The target is a bacterial toxin, or possibly one domain of it. Its site combines a hydrophobic strand surface with neighbouring loops and a helical stretch near the C-terminus.

Target sequence: MYLAIKFSKSAFKHGITEADIRMAFDNVLYDERLDDSDGEEYINARFLLIGFDRNANLLEILYNIIDENTIKVFHAMKCRNIYLPRIKYKEN

Starting nanobody (VHH): QVQLQESGGGVVGPGGSLRLACAFSGRILSDFVMAWFRQTPGEERDFVAAISFSGSRISYGDFVEGRFTITRDNAKNTVNLQMNFLKPEDTADYYCAAVGYDDGGGFETYWGQGTQVTVSS

This is the structural model for those sequences.
């Protein structure tokens, strides 16, 4: 598991707190690498995490992997319906 | 209208077991992610367990340490939490939560009233 979570200013634009984001990383329901980078696993790759906050809201969180022990979150908000078909499809 | 009703709480000695149930109605259970949370007075809610729409993905809070099992039966509209090897620190109100999409284009959370679990020596 990653040892450190860093945050861009953009991670907080939708009012999700650092504490709720950290909670979602402990309560992961779904995760996925969103794009295929040419040749390098970590360069510019975006990862989607869907997890619960303390009030059982599903959060959508986007992050990059900076190094083997560190990630940087750049987006967090209440999960939008746009991910529902993707989540349900992969469960079948 | 989603409605959730927990049951199965009670008083048990350390090391004992309880099986909680969450009865779901009003909509289609398989359209919801289901979860259990717990809370003691004056503290924030703790995540206990979550189970995806079909049951294919399950997550537990770190403190569970393999002692609890969440299951769902979409045909019977029920979700269960089997709790084994209970410790005094497991004493709390346990809440069922259902998370599904709403007409507003996002996910919405519905809560039950809770069921008390007390583990006492």
């Amino acid at each position: 598991m990653y040892l450190a979570i860093k945050f861009s200013k953009s991670a907080f634009k939708h009012g999700i707190t650092e504490a709720d984001i950290r909670m979602a990383f402990d309560n992961v329901l779904y995760d996925e690498r969103l794009d295929d980078s040419d040749g390098e696993e970590y360069i510019n790759a975006r990862f989607l995490l869907i997890g619960f906050d303390r009030n059982a809201n599903l959060l959508e969180i986007l992050y990059n992997i900076i190094d083997e022990n560190t990630i940087k979150v750049f987006h967090a908000m209440k999960c939008r319906n746009i991910y529902l078909p993707r989540i349900k499809y992969k469960e079948n | 209208q989603v409605q959730l009703q927990e049951s199965g709480g009670g008083v048990v000695g350390p090391g004992g077991s309880l099986r909680l149930a969450c009865a779901f109605s009003g909509r289609i259970l398989s359209d919801f992610v289901m979860a259990w949370f717990r809370q003691t007075p004056g503290e924030e809610r703790d995540f206990v367990a979550a189970i995806s729409f079909s049951g294919s993905r399950i997550s537990y809070g770190d403190f569970v340490e393999g002692r609890f099992t969440i299951t769902r039966d979409n045909a019977k509209n029920t979700v269960n939490l089997q709790m084994n090897f209970l410790k005094p620190e497991d004493t709390a109100d346990y809440y069922c939560a259902a998370v599904g999409y709403d007409d507003g284009g996002g996910f919405e959370t519905y809560w039950g009233q809770g069921t008390q679990v007390t583990v006492s020596s």

Numbering runs sequentially along each chain, not by an antibody scheme. All structures and outcomes here are computed, not measured. The starting design is the first running best.

The first candidate combines A50L, G105S and T109I. Binder Ala50 rests on target Phe52, Gly105 grazes target Arg80 and Asn81, and Thr109 hydrogen-bonds to the backbone of target Ala56. After these changes, predicted affinity is lower. No reliable pose emerges, so contacts cannot explain the loss.

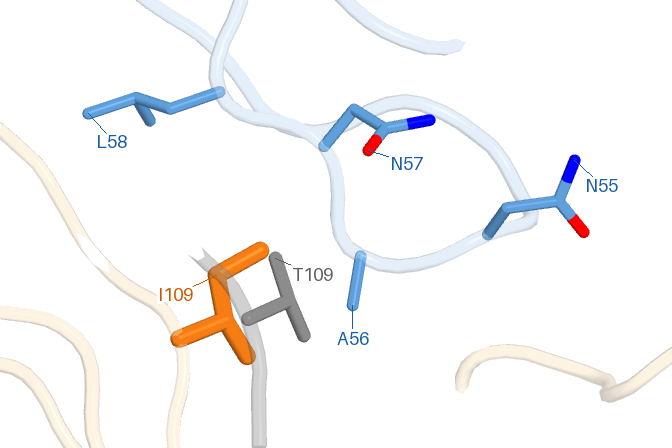
T109I near target Ala56 and Asn57, with the old side chain gray, the new one orange and target residues blue. Each close-up shows one of several predicted models, with close polar atoms joined by dashes; the discussion ignores those that don't recur across predictions.

G55R replaces a CDR2 glycine that brushes target Glu91. Its predicted effect on binding is neutral. The arginine only skims target Glu91 and Asn92, apparently forming no useful charge pair, and binder Ser56 loses its hydrogen bond to that glutamate.

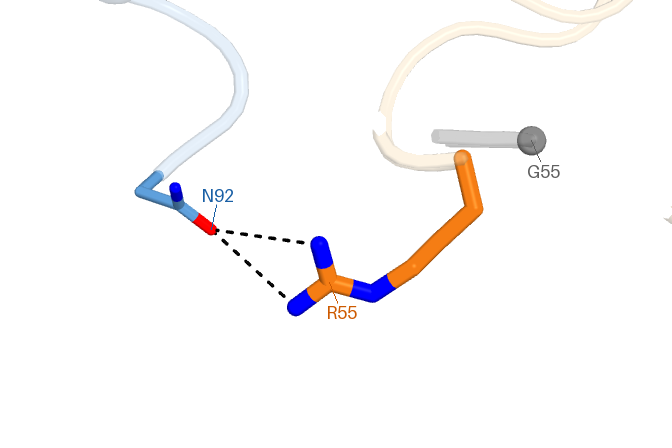
G55R beside target Asn92.

Next come D31E, S59K and G105Y. Binder Asp31 forms a salt bridge with target Lys88, while Ser59 and Gly105 make only glancing contact. Taken together, the changes appear binding-neutral in the model. Lys59 hydrogen-bonds to the backbone of target Asp26 and lies against Asn27, perhaps offsetting the lost salt bridge. Neither Glu31 nor Tyr105 holds on to the target.

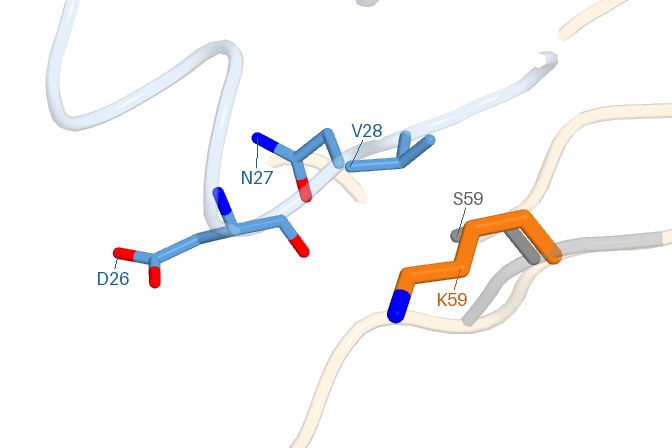
S59K with target Asp26, Asn27 and Val28.

S59F, D102N and G105L alter the same lightly engaged serine and glycine, plus a CDR3 aspartate with no lasting contact. Placed in the running best, they leave predicted binding where it was. Phe59 covers target Asn27, Val28 and Leu29, but binder Phe47 and Val33 lose contacts on that stretch, suggesting that packing is merely redistributed.

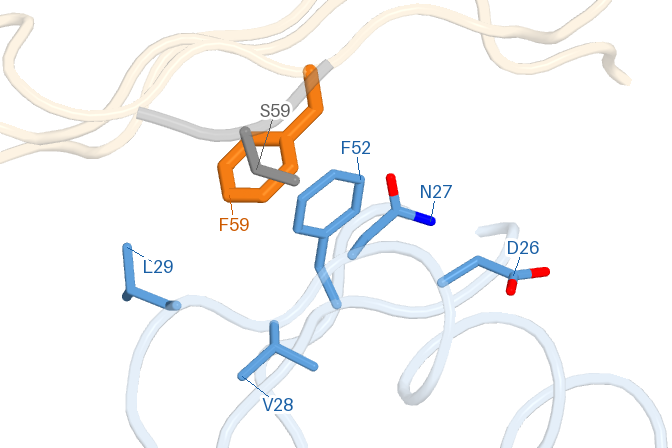
S59F with target Asn27, Val28, Leu29 and Phe52.

S52D changes a CDR2 serine that hydrogen-bonds to target Glu91. After S52D, predicted affinity is higher, and this candidate becomes the running best. Asp52 only brushes target Leu29 and Ile87. Binder Phe53 and Ser54 give up contacts with target Glu91, while binder Ser59 gains a hydrogen bond to the backbone of target Val28. Charge repulsion may displace the target's tail and let CDR2 settle differently.

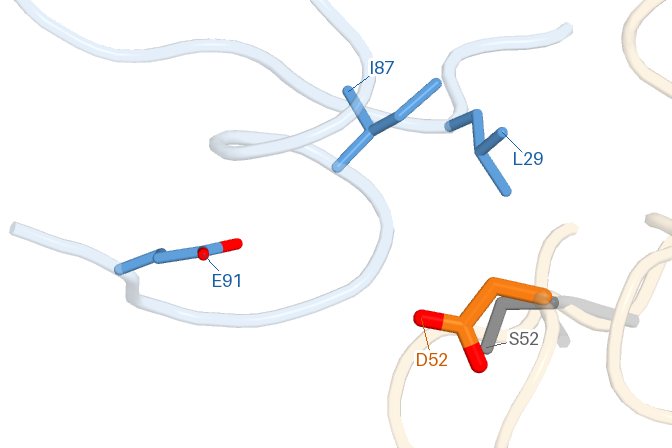
S52D among target Leu29, Ile87 and Glu91.

D31E, F53L and G105S follow. Binder Asp31 pairs with target Lys88, Phe53 lies across target Leu84, Ile87 and Lys88, and Gly105 now shares a backbone hydrogen bond with target Asn81. The computed effect on binding is negative. Glu31 and Ser105 disengage, and Leu53 reaches only target Lys88. Any of these losses could contribute.

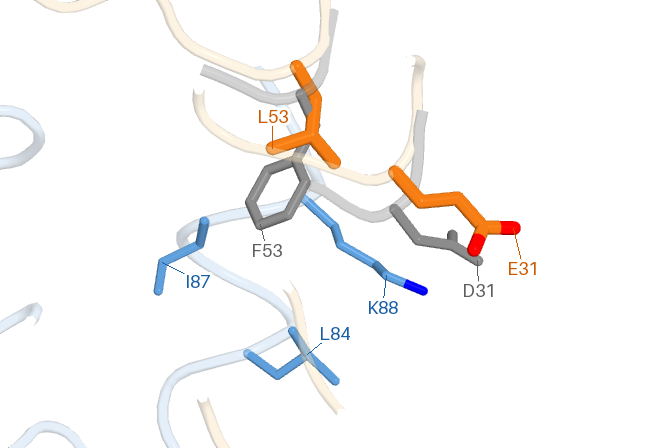
F53L and D31E near target Leu84, Ile87 and Lys88.

Another candidate carries F53P, R57Y and D103S. Binder Phe53 covers the target helix, Arg57 leans on target Tyr30 and pairs with Glu32, and binder Asp103 has no stable partner. As a group, the changes appear to strongly disfavor modelled binding. The complex has no dependable pose, so loop distortion by proline is only a guess.

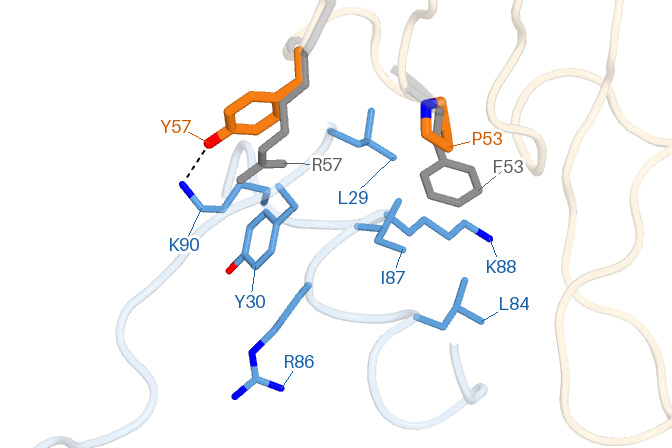
R57Y and F53P with target Tyr30, Leu84, Ile87 and Lys88.

F53Q, R57Y and G106N replace the same CDR2 pair and a CDR3 glycine that skims target Cys79 through Asn81. In the running best, they shift predicted binding very unfavorably. The pose moves: Gln53 hardly reaches target Pro85, Tyr57 keeps target Tyr30, and Asn106 is unengaged. New packing on target Phe52 apparently cannot repay the lost helix packing and salt bridges.

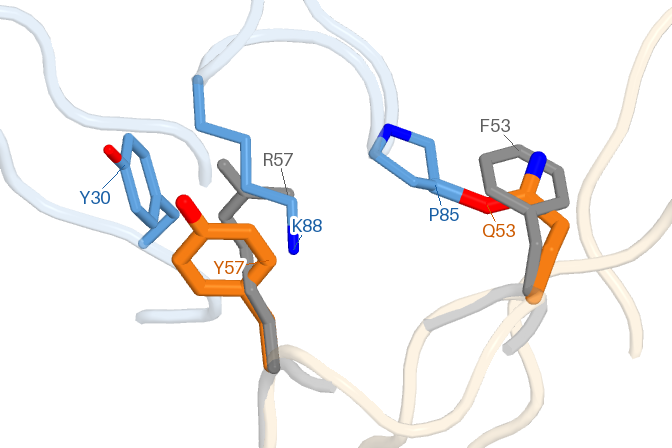
R57Y and F53Q near target Tyr30, Pro85 and Lys88, with the old binder laid onto the new pose.

Y101N, G105H and T109H all fall in CDR3. Tyr101 and Gly105 hydrogen-bond to target Asn81, and Thr109 to the backbone of target Ala56. After these changes, expected affinity is lower. Asn101 meets target Leu84 and His109 stays against target Ala56, but the hydrogen bonds are gone, a plausible cause of the decline.

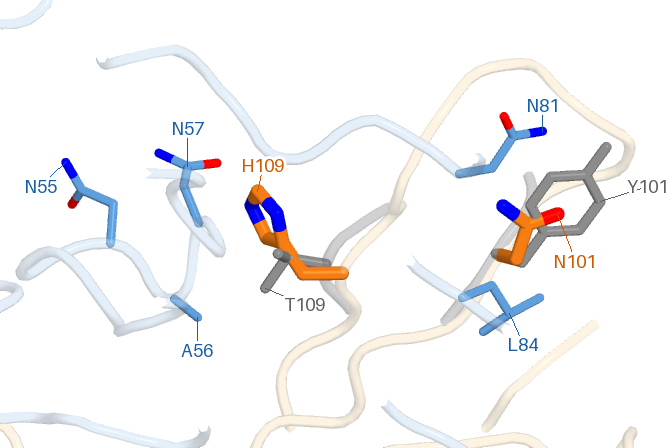
T109H and Y101N with target Ala56, Asn81 and Leu84.

S30P, D31E and Y101A involve binder Ser30, which grazes target Lys88, Asp31, which pairs with it, and Tyr101, which sits on target Asn81. The effect on predicted binding is neutral. All the new residues make only faint contact. Binder Phe107 picks up target Asn81, possibly compensating.

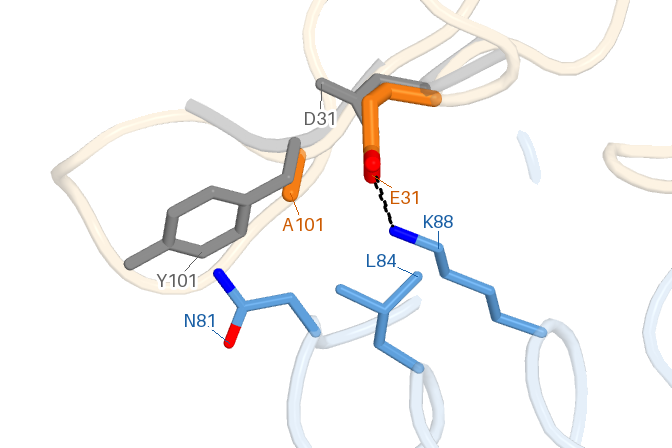
Y101A and D31E with target Asn81, Leu84 and Lys88.

F53Q alone removes the ring lying on target Leu84, Ile87 and Lys88. Taken on its own, it appears to strongly disfavor computed binding. No trustworthy pose remains, which suggests that this version of the binder relies on the ring to hold the helix.

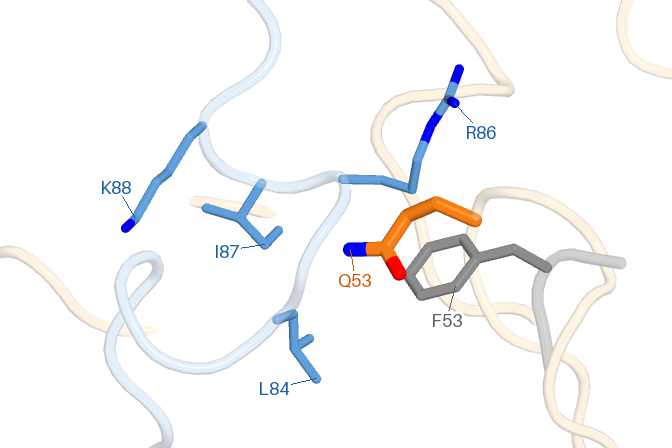
F53Q beside target Leu84, Ile87 and Lys88.

S30E and F107W come with the reversion D52S. Binder Ser30 and Asp52 touch the target lightly, whereas Phe107 nestles among target Leu58, Cys79, Leu84 and Ile87. Placed in the running best, the set shifts predicted binding unfavorably. Glu30 is unengaged, Ser52 regains target Glu91, and Trp107 hydrogen-bonds to the backbone of target Cys79 but loses Ile87. Either the reversion or the bulkier ring could be responsible.

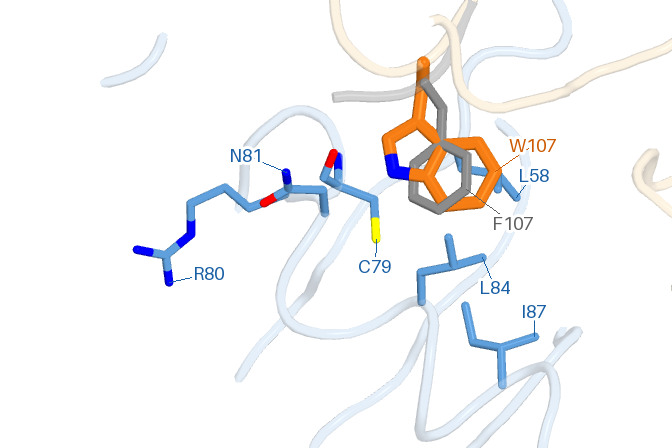
F107W among target Leu58, Cys79, Leu84 and Ile87.

F53Q, R57Y and F107Q replace both phenylalanines on the target helix and the arginine paired with target Glu32. After these changes, predicted affinity is higher, and all three enter the running best. Gln107 hydrogen-bonds to the backbones of target Leu58 and Cys79, Tyr57 contacts target Tyr30 and Pro85, and Gln53 only skims the helix. Binder Ala35 and Phe37 gain target Phe52, and binder Tyr101 moves its hydrogen bond from target Asn81 to the Cys79 backbone.

The same CDR2 pair fares far worse alongside G106N, so Gln107 is the likeliest difference, its amide being able to both donate and accept backbone hydrogen bonds. It is not tested alone, however.

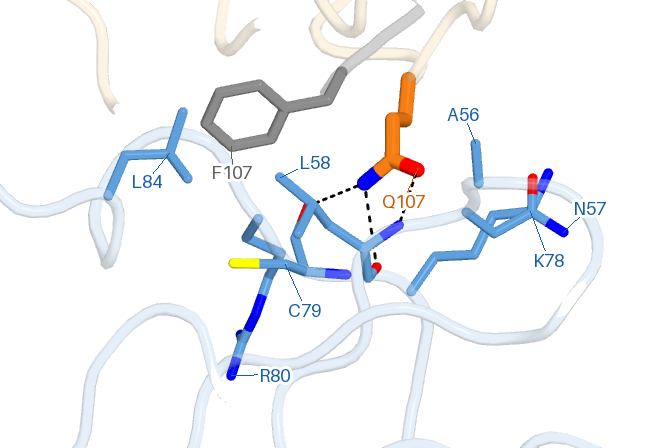
F107Q with target Leu58, Cys79 and Leu84.

D52Q lengthens and neutralizes an aspartate that now brushes target Leu29 and Pro85. Its modelled effect on binding is negative. Gln52 retains just a faint touch on target Leu29, and the contacts offer no clear explanation.

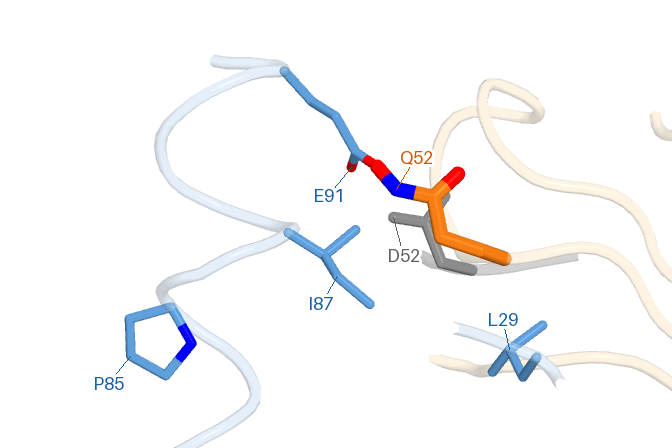
D52Q near target Leu29 and Pro85.

T109V removes the hydroxyl from the threonine that hydrogen-bonds to the backbone of target Ala56. On its own, it appears binding-neutral in the prediction and is not kept. Valine has a similar shape and still rests on that alanine, so fit may matter more here than the hydrogen bond.

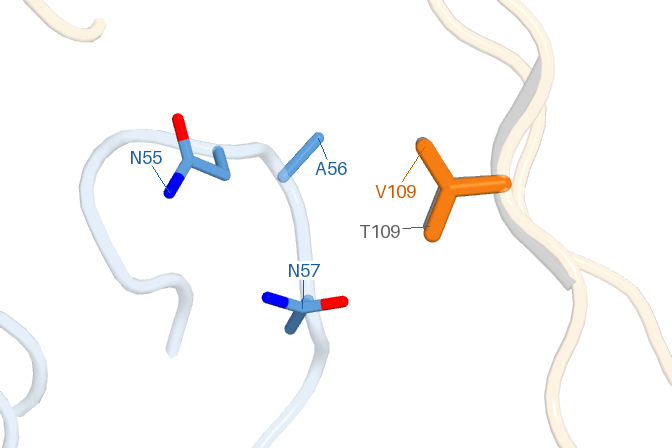
T109V beside target Asn55, Ala56 and Asn57.

S54L and E108K, at binder positions without stable contacts, join T109V, which faces target Ala56. Placed in the running best, they leave expected binding unchanged. Val109 contacts target Ala56 and Asn57, while binder Leu54 and Lys108 remain unengaged, probably explaining their lack of effect.

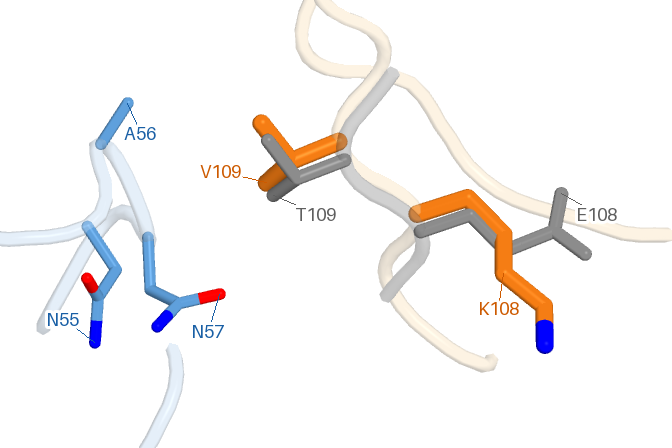
T109V and E108K near target Asn55, Ala56 and Asn57.

D52S, S56A and T109V change the lightly engaged Asp52, a CDR2 serine currently without a partner, and the threonine on target Ala56. After these changes, predicted affinity is higher, and the candidate becomes the running best. Binder Ser52, Gln53 and Ser54 hydrogen-bond to the backbones of target Ile87, Leu84 and Lys88, respectively. Binder Ala56 lies against target Tyr89 and Lys90, and Val109 keeps the threonine's packing. Since T109V alone is neutral, the CDR2 changes probably drive the gain, though their shares cannot be separated.

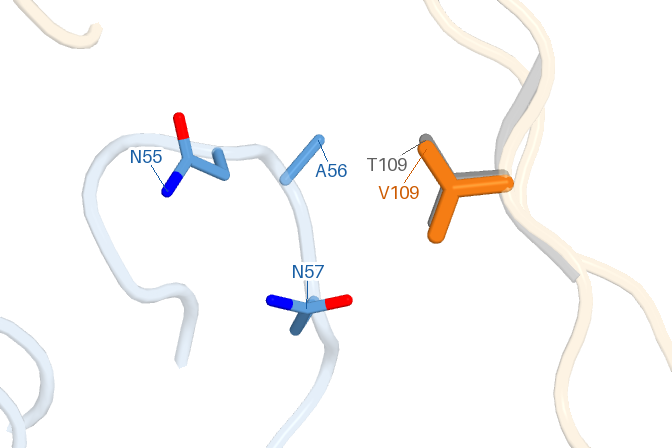
T109V with target Asn55, Ala56 and Asn57.

This candidate is the overall best, with predicted binding far better than the start. It carries F53Q, S56A, R57Y, F107Q and T109V, and position 52 is back to serine.

Final sequence: QVQLQESGGGVVGPGGSLRLACAFSGRILSDFVMAWFRQTPGEERDFVAAISQSGAYISYGDFVEGRFTITRDNAKNTVNLQMNFLKPEDTADYYCAAVGYDDGGGQEVYWGQGTQVTVSS

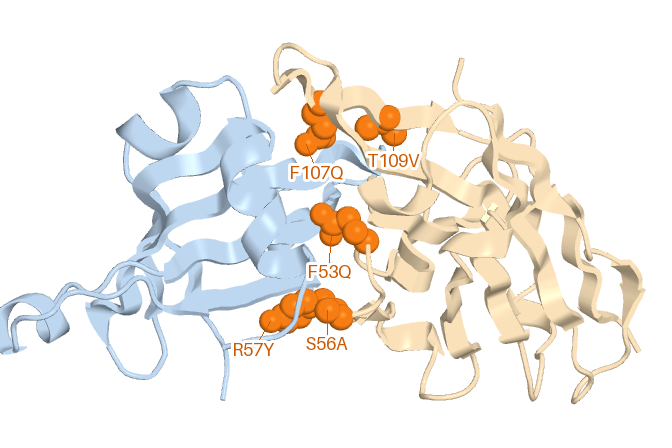
The final complex, with the target pale blue, the binder pale orange and side chains that differ from the start as orange spheres.

The predictions favor a binder that surrounds target Phe52 with hydrophobic side chains, here Val33, Ala35, Phe47 and Ala50. Framework Phe37, Glu44, Arg45 and Trp111 hold the target loop from Arg54 to Ala56, although these framework positions are never varied. Around this core, the favored side chains reach exposed target backbone: glutamine at binder 107, tyrosine at 101, and serine at 52 and 59. Alanine at binder 56 and tyrosine at 57 pack against the target's tail, while 109 accepts threonine or valine.

Context matters. Binder position 53 favors phenylalanine until glutamine arrives together with Tyr57 and Gln107, and position 52 favors aspartate early but holds serine in the remodelled loop. The predictions argue against removing the Phe53 ring in isolation, against glutamine at 52 and, less certainly, against bulkier residues at 109. They show no benefit from larger side chains at peripheral binder positions such as 55 and 105.